Side-chain swaps in a minibinder against a transcription elongation factor

Our target was a transcription elongation factor from an unclassified Imperialibacter, possibly just one domain of it: MEDAWFTAKYKKVRGMKKKELKSRMFEECINKHQAVVNDFSKRIWELGQDTADRGADQNSLSKTAFGEQVMSELNSINKQLQFANDEIDLLYKMQNQNGHLSEHEQAELGAAVATDRGTFFVSASIEQFSVNGQVFVGLSINSPLFQAMKGRKTGDEFVFNGTTYHIKDIF

We began with this 76-residue minibinder: SKEKEELAEIIEIIKDKDIDEEEAEALKKRLKEAYNEVREDVEHNIIDSRPANQMLISFVMLMVKIEEILEELKEE

Computed backbone of the complex, before any changes:
Amino acid sequence: MEDAWFTAKYKKVRGMKKKELKSRMFEECINKHQAVVNDFSKRIWELGQDTADRGADQNSLSKTAFGEQVMSELNSINKQLQFANDEIDLLYKMQNQNGHLSEHEQAELGAAVATDRGTFFVSASIEQFSVNGQVFVGLSINSPLFQAMKGRKTGDEFVFNGTTYHIKDIF
Amino acid sequence: SKEKEELAEIIEIIKDKDIDEEEAEALKKRLKEAYNEVREDVEHNIIDSRPANQMLISFVMLMVKIEEILEELKEE
């Protein structure tokens, strides 16, 4: 017969490993959005160099058409950077508030929701990311998939776009 | 930062809209220099890329505006 002391110690070690996993999930989510920011930074640098060089080239095509294209792309980049920066700010706020130590019994902001069809981290929107060889999907609270699972608990199921999901664990 | 002050100063000058071709060429040169300094500071981790992106976008948009002004002045 296994005694309660060994069972309690085992559960404590498992809890610490889940908290460590969650801490790394925050870091990887931040890294994913920072990579998007860096890619747009490179594009802004290219557009800046192209714009600067174009003033020196007398054989260039119409400067008005070029200027309109650059302005349109910069406006699009600005909107995408605003989204990525807002996601990074949320992740930093959660991380700085020790979000990896939070315990969750239902699908809510900060929870990791393990299902038979994937494991979802409710925080920032990320198509997928990996930690220690495990694959996760980042969900914002505004996503339709999160709205379908909102408030559900371990053992519950929900349906999204005709697919049934079975919740195996929440942490 | 000096680049943020440079950006603000150039915006104020352009609001006048009565700048001549020589003034516009000088502003274009100032914009290119400030833009390159911000890029270099980001590359050397002197400033964070996130706030730098907003400055860089503003600099490139001003470069486009200055070229538009120069084109209008040369057509006259």

The site was a largely helical face of the target. The binder's second helix lay against target W45, G48, Q49 and A52. Its third helix covered a mostly nonpolar strip formed by target I44, V70, M71 and L74, and reached polar S41, N85 and D89 toward one end.

Every structure and binding change you will meet here came from a computer model judging predicted interfaces, with nothing measured. Each step made one or more swaps in the binder and was compared with the best sequence so far, the working design.

Step 1. R39T was predicted to weaken binding. In the binder's second helix, the arginine had rested against target W45 and hydrogen-bonded to target Q49. Threonine kept only the tryptophan contact, which suggests that a short, branched side chain lacked the reach this position could use. The starting sequence remained the working design.

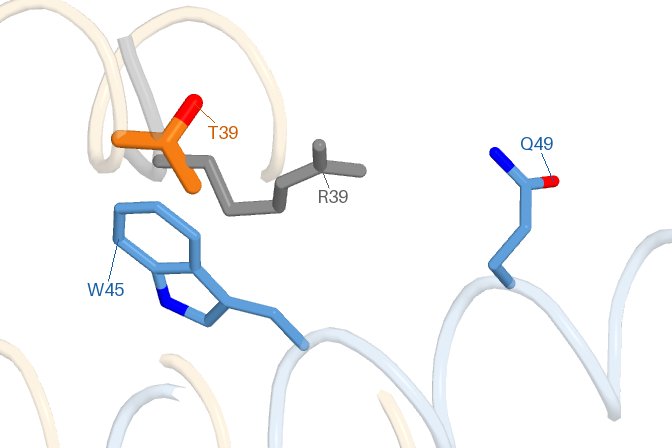
R39T beside target W45 and Q49, with the old side chain in gray, the new one in orange and target residues in blue. Dashes in these pictures mark polar contacts in a single prediction; some don't hold up in repeat predictions, and the text doesn't count them.

Step 2. R50H, in the third helix, also brought a predicted loss. Arginine had made a salt bridge to target D89, touched target I88 and hydrogen-bonded to target N85. Histidine held on to N85 alone. Being shorter and mostly uncharged, it was probably a poor partner for the aspartate, and a new hydrogen bond from binder Q54 to target N78 did not compensate. We kept the arginine.

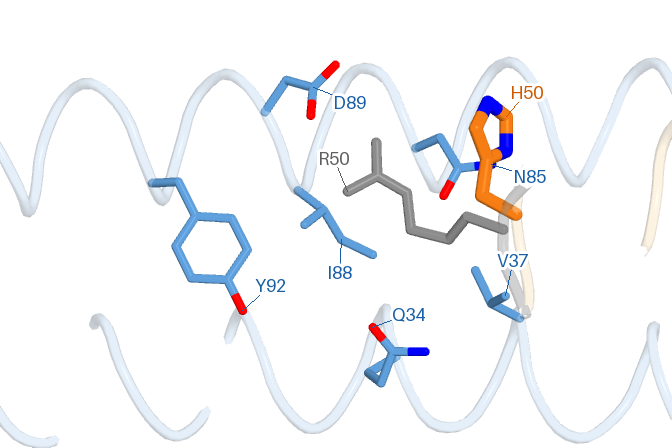
R50H with target N85, I88, D89 and their neighbors.

Step 3. With R39Y, V64S and E71Q together, predicted affinity decreased. Tyrosine lay against target S41, K42 and W45 but gave up the bond to Q49, while glutamine settled against target K63. Binder V64 had fitted against target G67, V70 and M71, whereas serine made only glancing contacts. A small polar group on that greasy patch is a plausible culprit, though we cannot separate the three swaps. None was kept.

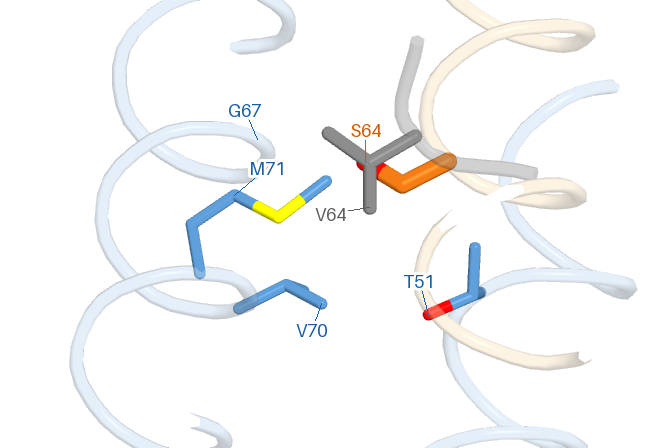
V64S near target T51, G67, V70 and M71.

Step 4. F59A was predicted to strengthen binding. Neither phenylalanine nor alanine at this third-helix position made steady contact with the target, so any effect was presumably indirect. Binder Q54 gained a hydrogen bond to target N78, while binder R50 and N53 shed some contacts. Removing the ring may have let the helix settle differently, but the contacts do not clearly explain the result. F59A entered the working design.

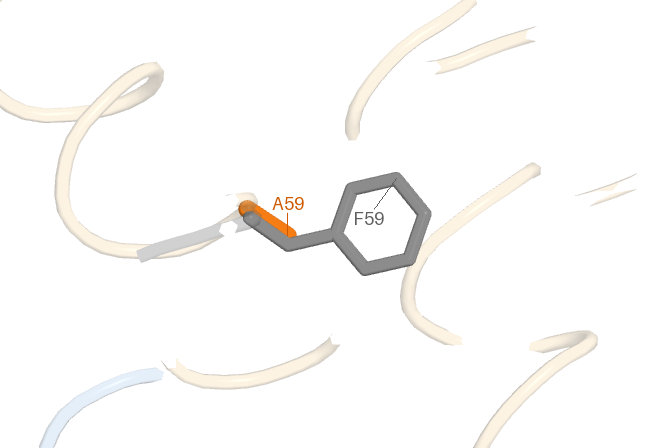
F59A, with no target residue close enough to be drawn.

Step 5. R50K, M61F and M63A produced a large predicted loss. The model could no longer place the binder reliably, so there were no new contacts to interpret. Previously, R50 had paired with target D89, M61 had lain against target M71 and L74, and M63 against target T51. Shortening the charged side chain, adding a rigid ring and stripping a methionine could each have contributed. We dropped all three.

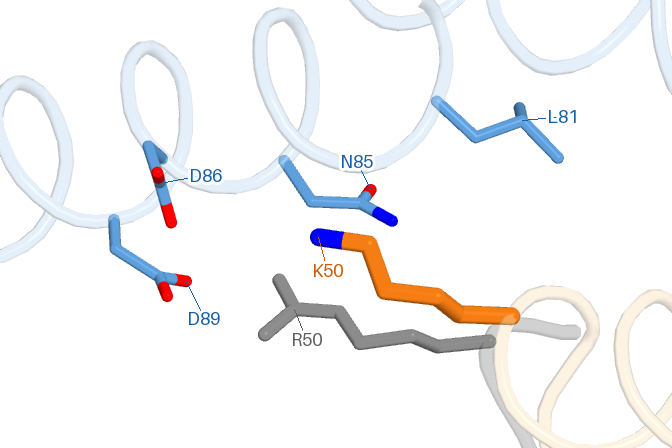
R50K laid onto the earlier design's pose, near target L81, N85, D86 and D89.

Step 6. M61R left predicted affinity about the same. Methionine had touched target M71 and L74; arginine kept M71 and traded L74 for a hydrogen bond to target N75. Its long carbon stem could apparently stand in for part of the methionine while its tip found a polar partner. The working design stayed as it was.

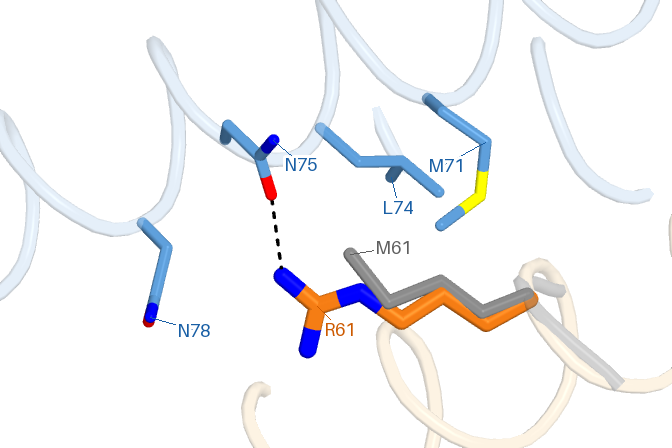
M61R among target M71, L74, N75 and N78.

Step 7. E67L made essentially no difference to predicted binding. The third-helix glutamate had formed a salt bridge with target K63, and leucine only brushed target T51, R54 and K63. Notice that a charge pair disappeared at no evident cost, perhaps because exposed salt bridges compete with water and often contribute little. The swap was not adopted here.

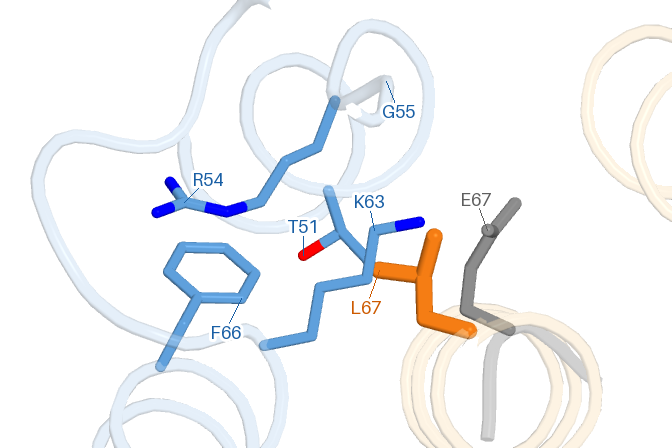
E67L with target T51, R54, G55, K63 and F66.

Step 8. For R50Y, predicted affinity decreased sharply. Tyrosine still leaned on target N85, but a neutral ring could not replace the salt bridge to target D89. Elsewhere, binder K74 came close to target K63, putting two positive charges together. As with histidine, losing the D89 partner seemed the likeliest cause, and arginine stayed.

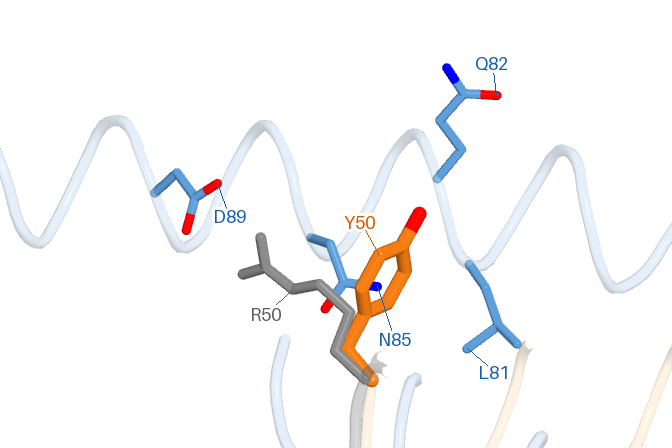
R50Y near target L81, Q82, N85 and D89.

Step 9. N53Q was predicted to weaken binding greatly. In the third helix, asparagine had hydrogen-bonded to target S41 while touching target I44 and L81. Glutamine, just one carbon longer, kept L81, left S41 and I44, and bonded to target N85 instead. Binder E67 also lost its salt bridge. The amide chemistry was unchanged, so length probably mattered. We retained asparagine.

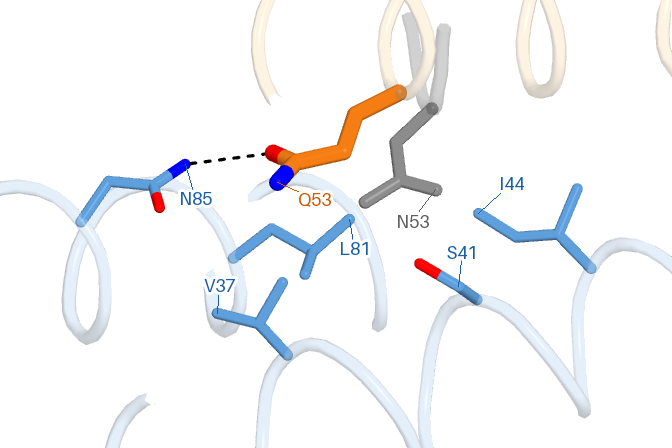
N53Q amid target V37, S41, I44, L81 and N85.

Step 10. After E75S, predicted binding was about unchanged. The position lay at the binder's C-terminal end, and neither side chain touched the target consistently, so there was apparently little to gain or lose. The swap was not carried forward.

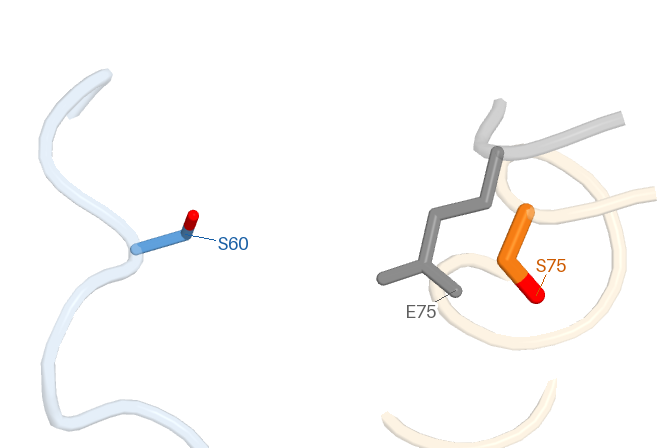
E75S with target S60.

Step 11. I57L gave a large predicted loss. Isoleucine had sat in the third helix against target I44, L74 and N78, and leucine kept I44 and N78 but not L74. Around it, binder N53 slipped off target I44 and binder Q54 lost its bond to target N78, although binder R50 and N53 regained other contacts. These isomers differ only in where they branch, so we can infer that shape mattered beyond greasiness. Isoleucine remained.

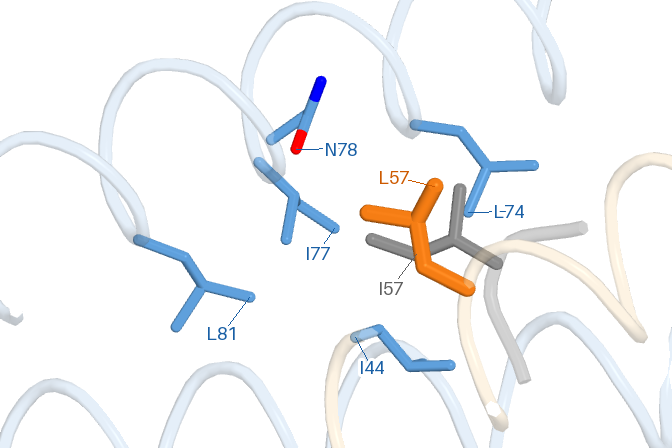
I57L against target I44, L74, I77, N78 and L81.

Step 12. The combination of R39Q, L56F and I57V cut predicted affinity substantially. Glutamine preserved the contact with target W45, while phenylalanine touched target I44 where leucine had touched W45. The smaller valine reached L74 but no longer I44 or N78 on the target, and binder K32 came away from target A52. This fitted a need for isoleucine's size and shape, without isolating it. The set was discarded.

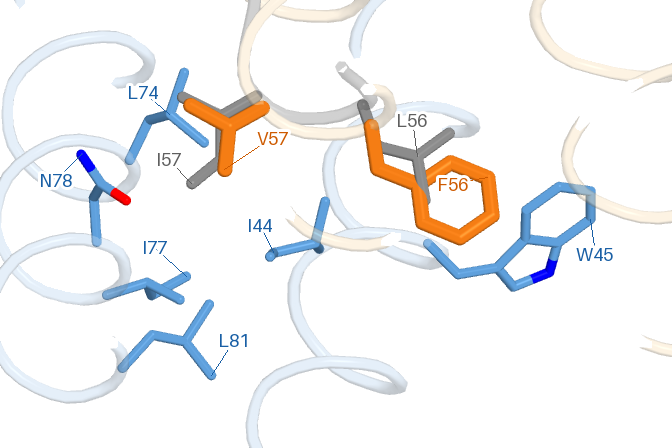
I57V and L56F near target I44, W45, L74, I77, N78 and L81.

Step 13. E43F, V60Y and V64Q were predicted to weaken binding severely, and left the binder without a trustworthy placement. E43 had touched target W45, V60 had covered target G48 and L74, and V64 had met target G67, V70 and M71. Glycines let a neighboring helix come very close, so larger residues opposite them may not have fitted, though no single swap could be blamed. The working design was unchanged.

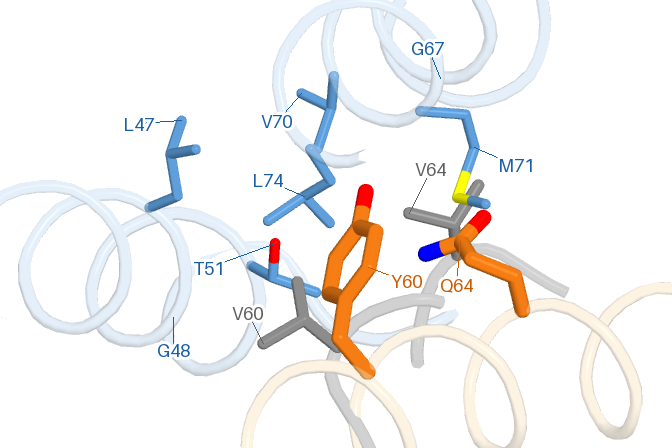
V60Y and V64Q facing target L47, G48, T51, G67, V70, M71 and L74.

Step 14. K28R, R50Y and M61V came with another large predicted loss. The new arginine in the second helix hydrogen-bonded to the backbone of target G55, and valine kept target M71 while losing L74. Tyrosine again forfeited the salt bridge to target D89. Since R50Y alone had been very costly, it could account for this result, leaving the other swaps hard to judge. We kept none of them.

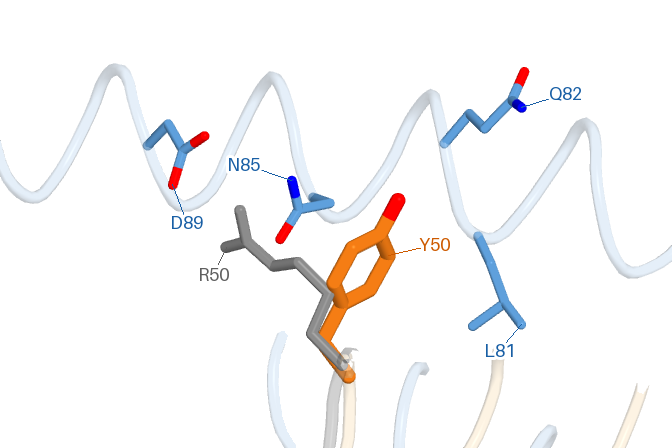
R50Y alongside target L81, Q82, N85 and D89.

Step 15. With N53E, predicted affinity fell steeply. Glutamate behaved much like glutamine, staying on target L81, abandoning S41 and I44, and bonding to N85. Once more binder E67 lost its salt bridge. A neutral and a charged side chain of equal length had now done the same thing, which pointed to length more than charge. Asparagine stayed.

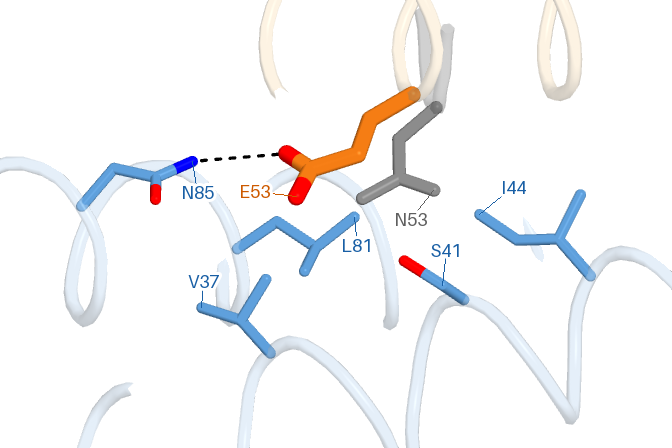
N53E with target V37, S41, I44, L81 and N85.

Step 16. Y35V, R39K and E67L together yielded a predicted gain. In the second helix, tyrosine had bonded to the backbone of target W45 and covered target G48; valine simply lay against W45, and lysine kept arginine's contact with that ring. Leucine gave up the salt bridge but now nestled against target T51, R54, K63 and F66. Binder K28 gained backbone hydrogen bonds to target A52 and R54, while binder N53 lost target I44 and binder M61 lost target L74. E67L alone had been neutral, so perhaps removing the bulky tyrosine let the helices sit closer, but no one swap can take the credit. All three joined the working design.

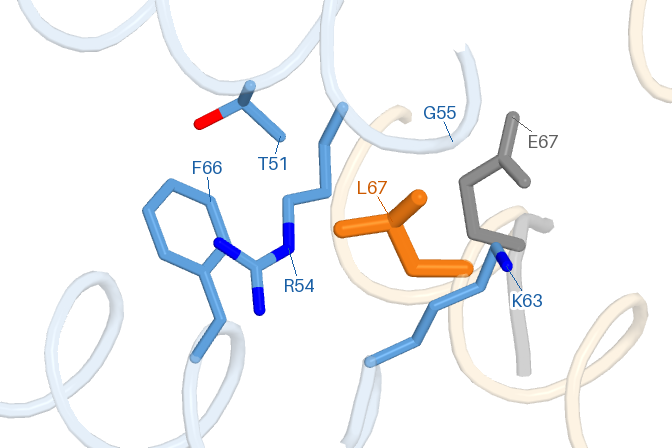
E67L among target T51, R54, G55, K63 and F66.

That was the best design overall. It carried Y35V, R39K, F59A and E67L, had a confidently modelled interface, and was predicted to bind far more strongly than the start.

Its sequence was: SKEKEELAEIIEIIKDKDIDEEEAEALKKRLKEAVNEVKEDVEHNIIDSRPANQMLISAVMLMVKILEILEELKEE

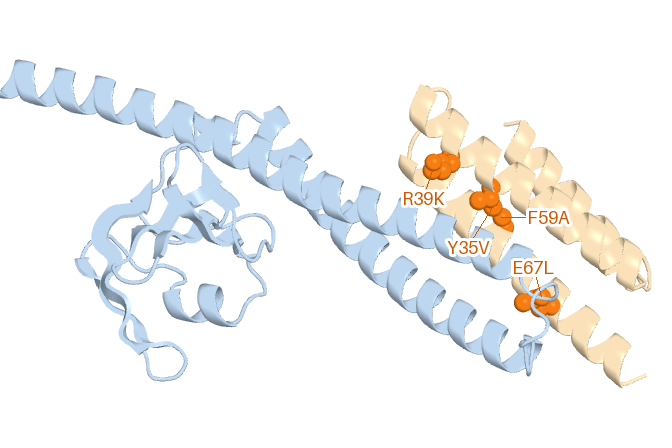
The final complex, with the target in pale blue, the binder in pale orange and side chains that differ from the start as orange spheres.

So what did this target want? The predictions most clearly favored three third-helix residues: arginine at binder position 50 to reach target D89, the short asparagine at 53 to bond with target S41, and isoleucine at 57 against target I44 and N78. They also favored compact, nonpolar valines at binder 60 and 64, opposite target G48 and G67, although that evidence came from combined swaps.

In the second helix, the favored design set binder V35 and the long, positive K39 against target W45, with binder K28 bonding to the target backbone. Binder position 61 accepted methionine or arginine, leucine at 67 made fuller contact in the company of other swaps, and alanine was preferred to phenylalanine at 59, away from the interface. The predictions argued against rings at binder 50, longer side chains at 53, even modest reshaping at 57 and, more tentatively, bulky or polar residues at 60 and 64.